A nanobody against the lysine N-acyltransferase MbtK

The surface covered by this nanobody on MbtK, a lysine N-acyltransferase from a Chloroflexia bacterium, was made up of helices, strands and loops, with acidic side chains lying among aromatic and small residues. All structures and outcomes described here came from computation, and none was measured.

Target sequence: MTDREERVVFRPLAEGDLPRLARWLADPEVATWWRQAELSLEAMIGQYLPAIEGSDPTRCFVIVIDGLDAGMIQTYFIADHPAYARQIGMPLGSVATDLLIGETALRGQGWAMPLLRAFLRRIVFGEMCAKLAVIAPEPANRRGVHVYERAGFRWLKTVRIEDENPLESGLEYVMVQTPEEFVAGDHAGR

Starting nanobody: QVQLVESGGGLVQAGGSLRLSCAVSGRTLIIPAVGWFRQAPGKEREFVAGIRGGSGTTYVADSAKGRFTISRDNAKNSVYLQMDSLKPEDTALYYCAAGGYGPHVYLSAEENYNYWGQGTQVTVSS

In silico complex, binder last:
């Protein structure tokens, strides 16, 4: 665990956070890779309130860095999403994670790797007891891929997911990390 | 937990119209994604049309494009399938289904729907 990891807190997403989340998703740098079809408050409520209230098993958190709300991270067992699970083809116990750093001042400052490792430690491998951590950027997102490699993920496969949103390429660069690989990364100073 | 009740089926002559209703009740705070599926005798169940819970974006199967329209009324927690220019081939038991939530909702994929109604019969005579 690094010094930077200790400065990161994950707070459950609340309905009051949705206007700020919509603002983050409207930022062109964020929107390039996290393509939200509609940003109205009604659409944001429809998408995220089920997770906030618990009818969607996806868990959504605000990333808090030094007491400042910095971004959003979400995680889910892939098996909880059967059509996706069938297409991505991952073993039971696989947990997928998606994140964004919404505050511009915090992007490009080396936060993504330590916050992701903190999340893997506390939530994915900790609370959820994942057998495999999964993160699946578009392959064109080279910066994201590099960050995830530094966080201890390795490429497993590239798959094409059928998507009803015409804005999505459908390509996913599936990257994985086992609990054993995570622990080894701690010894290597990650 | 979520309950779905279809209504509006019946017998109609070819070229006619019907409006199916799907009332969504139970412990949902937001109408989830809702899809309409149909099953004719001896055939597999097939997707007809769906509507996303949040955005209200719709997706309609090729066999129904231009003839069927899906809509919702959030105040009544109801989803509607307007079926126009009906053909004998549209004869089937029509089900509404409510999806799960989350980042990977595919309207046409049956495995995304956790709750299913009992179905309402649509019979189109020639």
């Amino acid at each position: 665990m690094t010094d930077r990891e200790e400065r990161v807190v994950f707070r459950p997403l609340a309905e009051g956070d949705l206007p700020r989340l919509a603002r983050w998703l409207a930022d062109p740098e964020v929107a390039t890779w996290w393509r939200q079809a509609e940003l109205s408050l009604e659409a944001m409520i429809g998408q995220y309130l089920p997770a906030i209230e618990g009818s969607d098993p996806t868990r959504c958190f605000v990333i808090v860095i030094d007491g400042l709300d910095a971004g959003m991270i979400q995680t889910y067992f892939i098996a909880d999403h059967p059509a996706y699970a069938r297409q991505i083809g991952m073993p039971l116990g696989s947990v997928a994670t998606d994140l964004l750093i919404g505050e511009t001042a915090l992007r490009g400052q080396g936060w993504a790797m330590p916050l992701l490792r903190a999340f893997l430690r506390r939530i994915v491998f900790g609370e959820m007891c994942a057998k495999l951590a999964v993160i699946a950027p578009e392959p064109a997102n080279r910066r994201g891929v590099h960050v995830y490699e530094r966080a201890g993920f390795r490429w497993l496969k590239t798959v094409r997911i059928e998507d009803e949103n015409p804005l999505e390429s459908g390509l996913e660069y599936v990257m994985v990390q086992t609990p054993e690989e995570f622990v080894a990364g701690d010894h290597a100073g990650r | 937990q979520v309950q779905l009740v279809e209504s509006g089926g019946g017998l109609v002559q070819a070229g006619g119209s019907l409006r199916l209703s799907c009332a969504v009740s139970g412990r949902t705070l937001i109408i989830p994604a809702v899809g309409w599926f149909r099953q004719a005798p001896g055939k597999e169940r097939e997707f007809v049309a769906g509507i996303r819970g949040g955005s209200g974006t719709t997706y309609v199967a090729d066999s129904a494009k231009g003839r069927f329209t899906i809509s919702r009324d959030n105040a009544k927690n109801s989803v509607y399938l307007q079926m126009d220019s009906l053909k004998p081939e549209d004869t089937a038991l029509y089900y509404c289904a409510a999806g799960g939530y989350g980042p990977h909702v595919y309207l046409s994929a049956e495995e995304n729907y956790n709750y299913w109604g009992q179905g309402t019969q649509v019979t189109v005579s020639s």

Numbering is sequential along each chain and follows no antibody scheme. The nanobody bound in the model mainly through CDR3, helped by Ile30 in CDR1 and by Arg52 and Tyr59 in CDR2. Each trial mutated the parent sequence, meaning the best nanobody so far, and was compared with it.

The first trial made S108R/E111Y in CDR3. Ser108 had hydrogen-bonded to target Glu164, while Glu111 lay against target Pro82 and Ala83 and formed a salt bridge with Arg86. In the model, the pair appeared to compromise binding severely. No reliable placement emerged. Two well-matched polar side chains had gone at once, so neither mutation could be blamed alone.

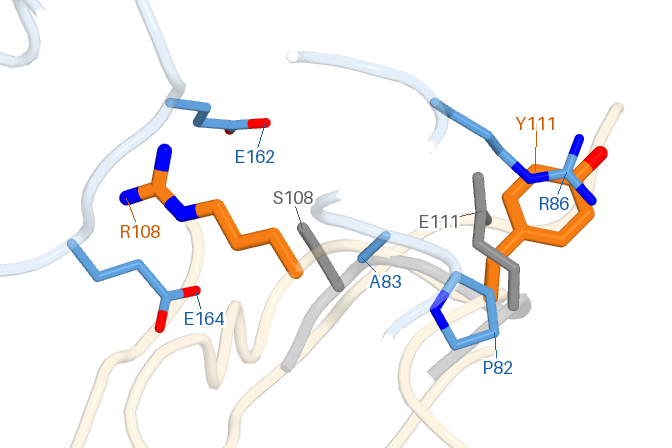
S108R/E111Y near target Pro82, Ala83, Arg86 and Glu164, with old side chains gray, new ones orange and target residues blue. These views use one predicted model apiece and draw its polar contacts as dashes; the discussion ignores those that don't recur across predictions.

G54R changed a CDR2 glycine that grazed target Ala43, Gly46 and Gln47. It was predicted to weaken binding to the target. The position of the nanobody became uncertain, perhaps because a side chain fitted poorly so near that helix.

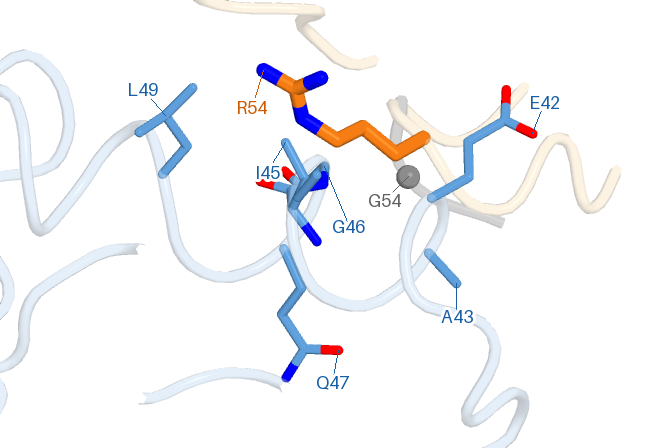
G54R, overlaid on the parent pose, beside target Ala43, Gly46 and Gln47.

Y106R replaced a CDR3 ring that rested on target Ala83, Tyr84 and Ile161. With this mutation, predicted binding weakened. The model found no dependable pose, suggesting that these largely nonpolar partners suited a ring better than a flexible, charged chain.

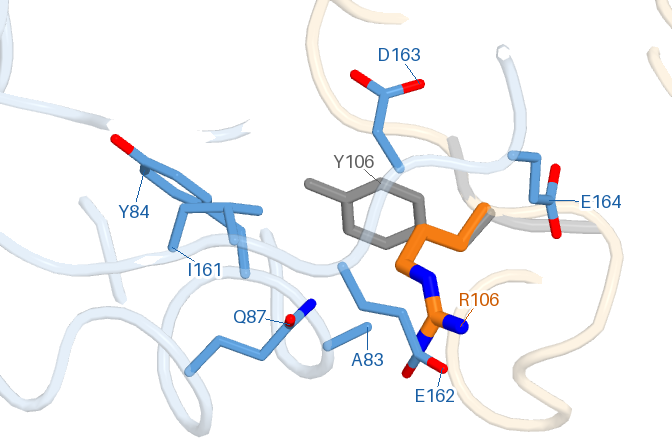
Y106R among target Ala83, Tyr84 and Ile161.

H104R altered a CDR3 histidine that hydrogen-bonded to target Tyr76 and lay against both Tyr76 and Tyr84. By the calculation, it appeared to boost binding. The arginine hydrogen-bonded to both tyrosines, added contact with target His81 and formed a salt bridge with Glu172. Its length and charge probably let it lie along the rings and still reach the carboxylate. This variant became the parent sequence.

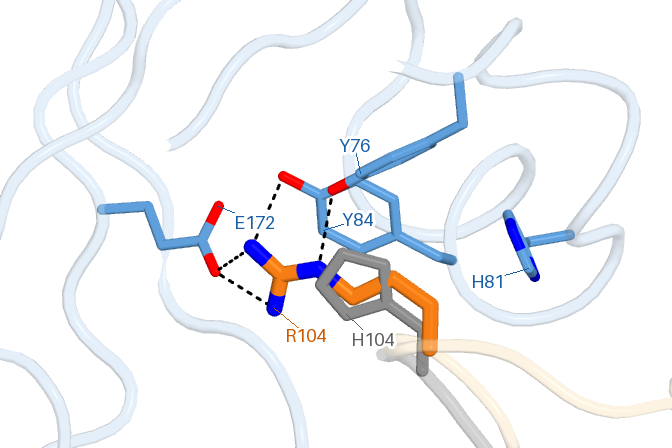
H104R with target Tyr76, His81, Tyr84 and Glu172.

G100F put a ring on a CDR3 glycine that had no lasting contact with the target. It was predicted to weaken binding greatly. The complex was left unresolved. Contacts offered no explanation, although glycine may have helped the loop take its shape.

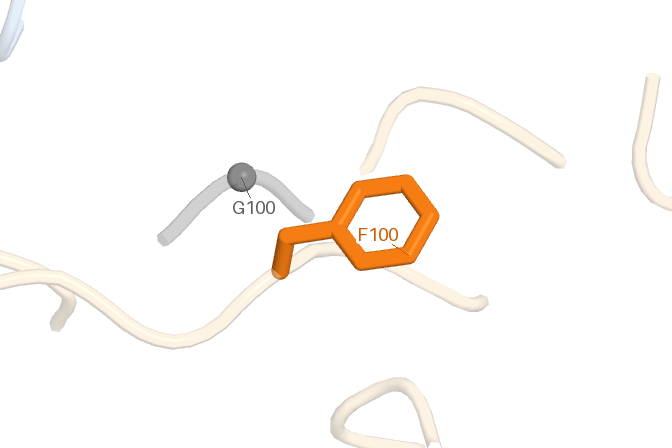
G100F, with no target residue near enough to draw.

In R52S/G102N, the CDR2 arginine had formed a salt bridge with target Glu164, and the CDR3 glycine a backbone hydrogen bond with target Asp56. With both changed, modelled binding fell sharply. No trustworthy pose remained. Serine could not replace the charge pair and asparagine may have strained the loop, but the two effects were not separable.

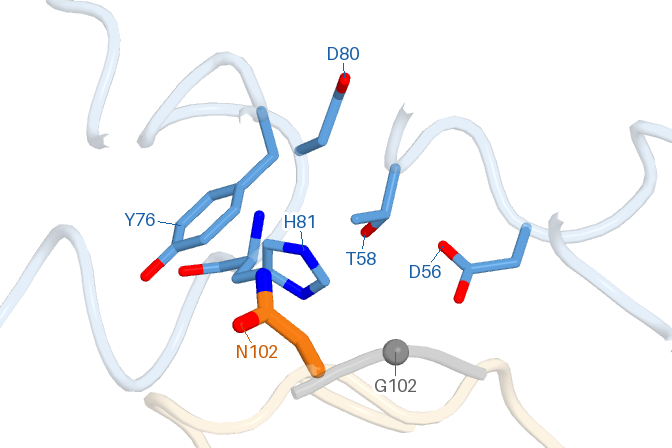
G102N, overlaid on the parent pose, near target Asp56, Thr58 and Tyr76.

R104V/N112E changed the arginine that reached target Tyr76, Tyr84 and Glu172, along with a CDR3 asparagine that skimmed target Pro82 and Ala83. Computationally, the pair appeared to do great harm to binding. The nanobody had no convincing placement. Valine lacked the arginine's reach and charge, a plausible cause, though the glutamate may have contributed.

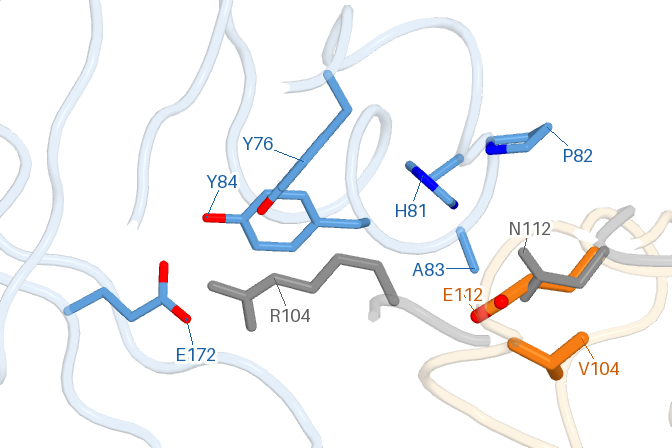
R104V/N112E, overlaid on the parent pose, near target Tyr76, Pro82, Ala83, Tyr84 and Glu172.

L107D mutated a CDR3 leucine whose backbone hydrogen-bonded to target Glu164. It was predicted to weaken binding substantially. The model could not settle on a complex, possibly because the new carboxylate repelled that glutamate.

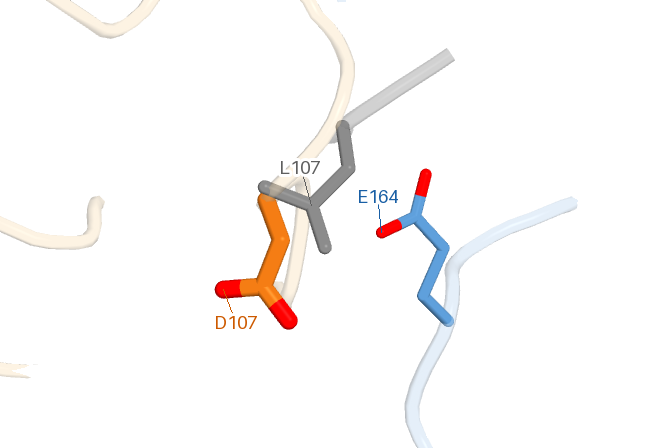
L107D beside target Glu164.

R104H/V105I returned the arginine at the target's tyrosines and Glu172 to histidine, and enlarged the adjacent valine, which only brushed target Glu164. With these mutations, predicted binding dropped steeply. The pose was no longer well defined. Histidine had supported an interface in the starting nanobody, from which this variant differed only by V105I, so the isoleucine probably added to the loss.

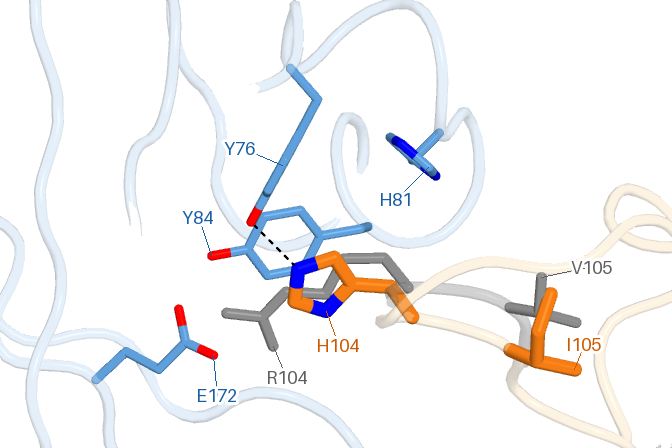
R104H/V105I near target Tyr76, His81, Tyr84 and Glu172.

N112A trimmed the asparagine that lightly touched target Pro82 and Ala83. In the model, it appeared to compromise binding. The alanine made no steady contact and the nanobody shifted. Its Ile30 moved from target Gly46 and Leu49 to Glu42, and its Tyr101 left target Ser55. New hydrogen bonds joined nanobody Ser55 to target Glu38 and nanobody Tyr106 to target Gln87. Even a light contact at position 112 may have helped to orient the binder.

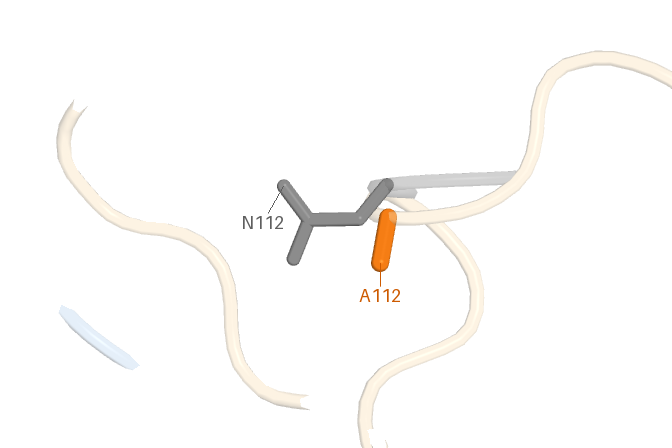
N112A, with the parent overlaid on the variant's pose and no target residue near enough to draw.

G54A added a methyl group to the CDR2 glycine lying just against target Gly46 and Gln47. It was predicted to weaken binding markedly. No credible pose was found. Since alanine fared even worse than arginine had, size alone was not the explanation, and the loop may have needed glycine's backbone freedom.

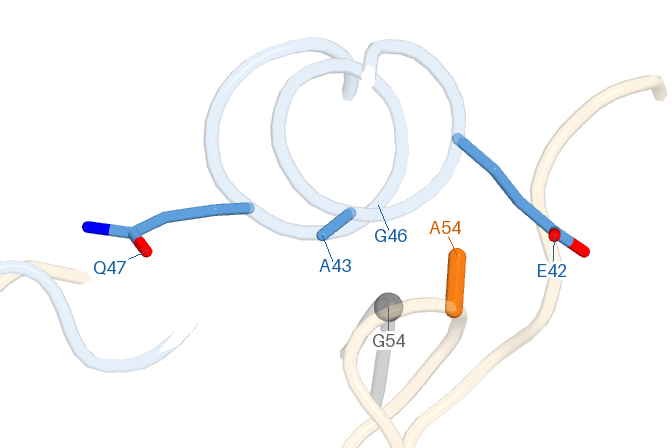
G54A beside target Glu42, Ala43, Gly46 and Gln47.

E111S shortened the glutamate that lay on target Pro82 and Ala83 and paired with Arg86. With this single change, computed binding weakened greatly. The placement became unreliable, most likely because serine provided neither the charge nor the length to engage that patch.

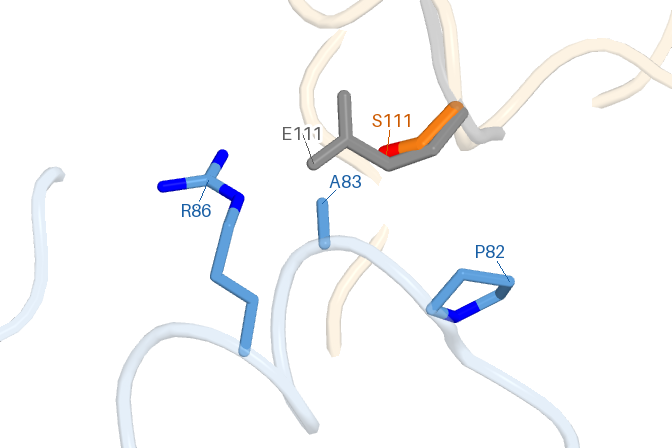
E111S, overlaid on the parent pose, near target Pro82, Ala83 and Arg86.

G102R/R104L changed the glycine bonded through its backbone to target Asp56 and the arginine held by target Tyr76, Tyr84 and Glu172. By the calculation, the pair appeared to damage binding badly. The model gave no firm arrangement. An arginine two residues earlier evidently did not compensate for the one removed, and it may itself have crowded the loop.

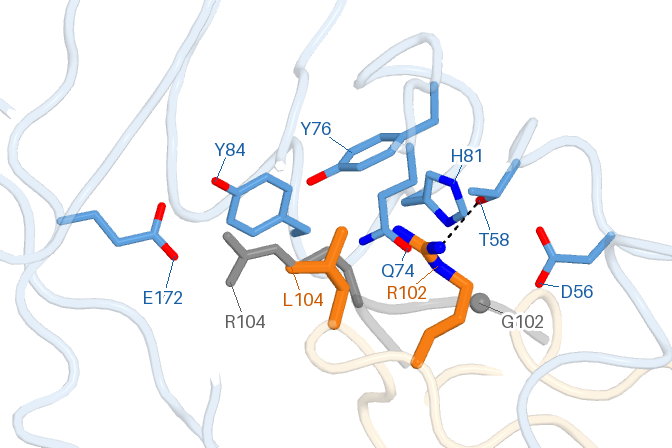
G102R/R104L near target Asp56, Tyr76, Tyr84 and Glu172.

Y106F/N112D removed the hydroxyl from the ring touching target Ala83, Tyr84, Ile161 and Glu162, and charged the residue that skimmed target Pro82 and Ala83. The pair was predicted to strengthen binding greatly. Phe106 now lay against target Ala83, Glu162 and Glu164, while Asp112 rested on Ala83 and hydrogen-bonded to its backbone. Nanobody Ile30 also gained contact with target Pro50, and Leu107 packed against target Glu164. A short carboxylate is a good acceptor for a backbone amide, and the ring may have settled more easily without its hydroxyl, but their shares were unknown. Both mutations joined H104R in the parent sequence.

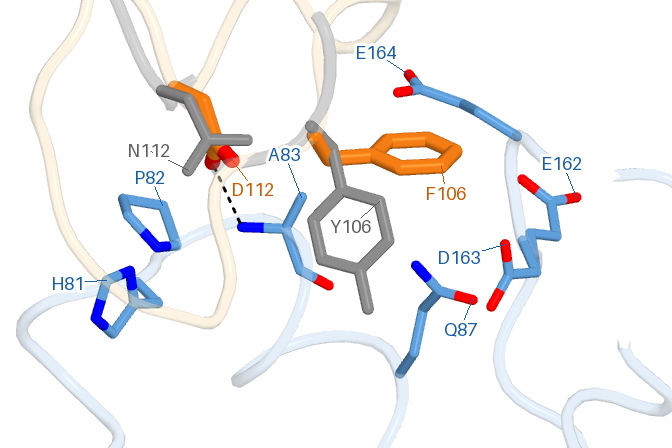
Y106F/N112D with target Pro82, Ala83, Glu162 and Glu164.

D112S replaced the aspartate bonded to the backbone of target Ala83. With it, predicted binding declined sharply. Serine made only glancing contact with Ala83 and lost the hydrogen bond. Because Phe106 was retained, this pointed to a real contribution from the aspartate.

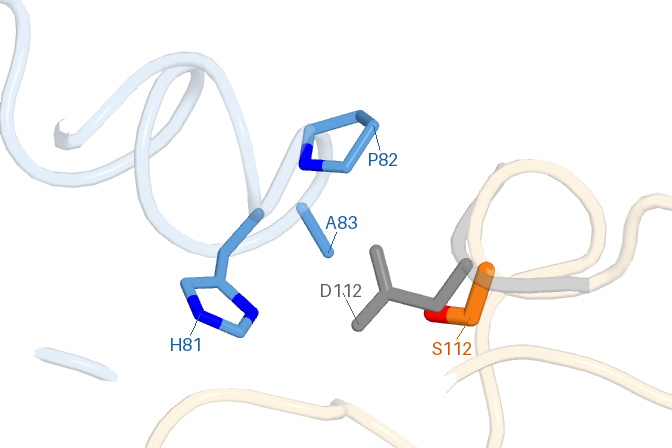
D112S beside target His81, Pro82 and Ala83.

G100F/N114D changed two CDR3 residues, neither in steady contact with the target. In the model, the pair appeared to impair binding. Phe100 reached target Ser55, while Asp114 stayed clear. Nanobody Tyr101 lost target Ser55 and Asp56, Pro103 gained target His81, and Phe106 traded target Glu162 for Tyr84 and Ile161. The added ring may have disturbed the loop, although a role for Asp114 could not be excluded.

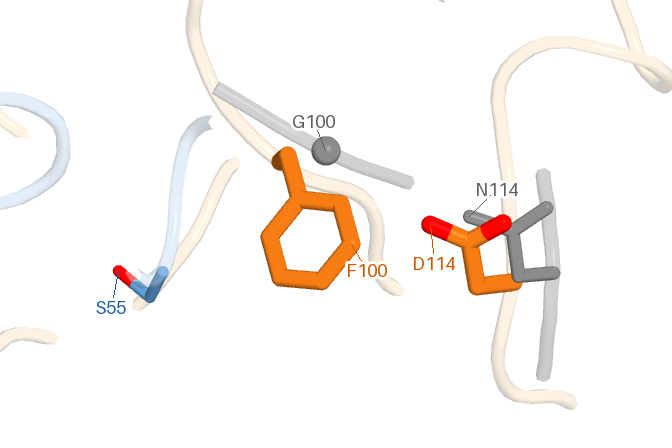
G100F/N114D, with target Ser55.

T28P/V105D combined a CDR1 threonine that made no regular contact with a CDR3 valine that grazed target His81. It was predicted to weaken binding to the target. Pro28 remained out of contact. Asp105 hydrogen-bonded to His81 but came close to target Asp56, a likely source of repulsion. Nanobody Pro103 lost target Thr58 and Tyr76, and Tyr101 lost target Ser55, despite new contacts from nanobody Ser55 to target Glu38 and from Phe106 to target Ile161.

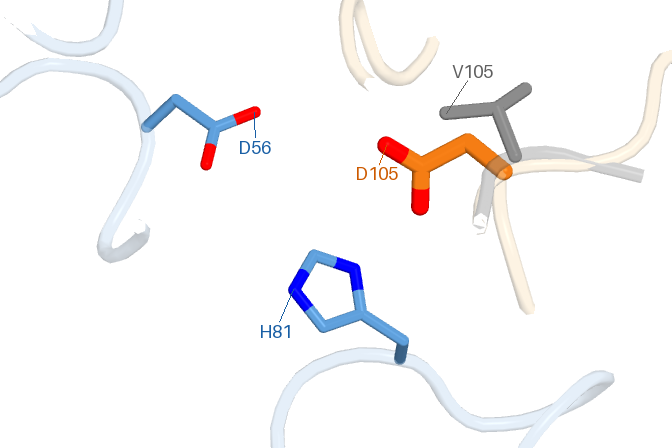
V105D with target Asp56 and His81.

T28P alone changed the same noncontacting threonine. With it, predicted binding held about steady. Proline likewise stayed off the target, which implicated V105D in the previous loss. The parent sequence was kept.

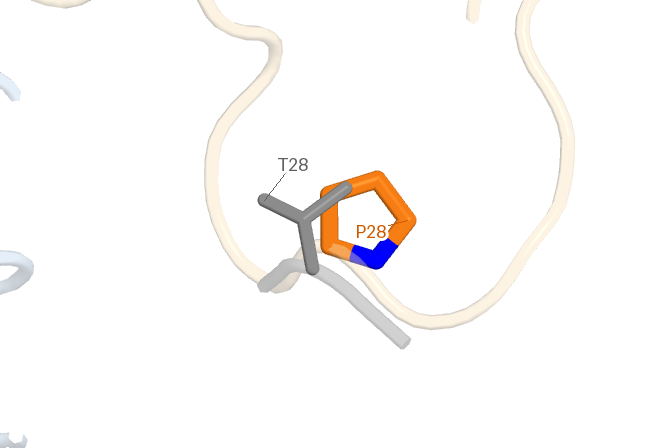
T28P, with no target residue near enough to draw.

The best design carried H104R/Y106F/N112D. It was predicted to bind far better than the starting nanobody, and its interface was modelled with confidence.

Final nanobody: QVQLVESGGGLVQAGGSLRLSCAVSGRTLIIPAVGWFRQAPGKEREFVAGIRGGSGTTYVADSAKGRFTISRDNAKNSVYLQMDSLKPEDTALYYCAAGGYGPRVFLSAEEDYNYWGQGTQVTVSS

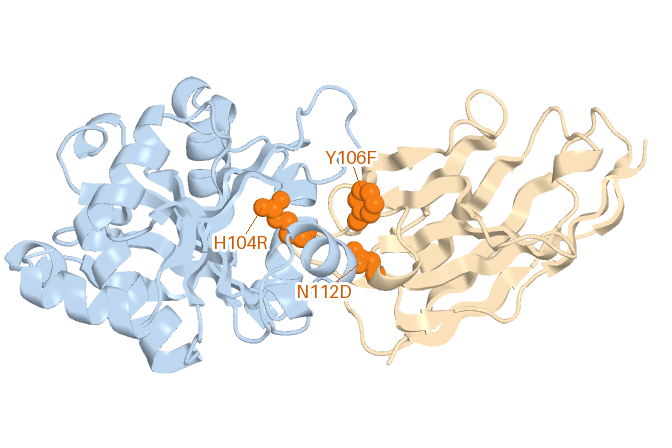
The final complex, with the target pale blue, the nanobody pale orange and the side chains that differ from the start as orange spheres.

The predictions favored a binder that met this surface through CDR3, with charges placed precisely. Position 104 was best served by arginine, spanning target Tyr76, Tyr84 and Glu172. Glutamate at 111 paired with target Arg86, aspartate at 112 held the backbone of target Ala83, and an aromatic ring at 106, phenylalanine in the best design, lay alongside. Target Glu164 was surrounded by nanobody Arg52, Tyr59, Leu107 and Ser108. Nanobody Leu29, Ile30 and Tyr101 to Pro103 supplied further contacts, chiefly along the target stretch from Gly46 to Thr58, though most of these residues were never varied.

The predictions disfavored acidic residues at 105 and 107, near target Asp56 and Glu164, as well as arginine at 106 and shortened side chains at 111 and 112. They also favored keeping the glycines at 54 and 100 and, less certainly, Gly102 and Val105, since residues that made little side-chain contact with the target were often still sensitive to change.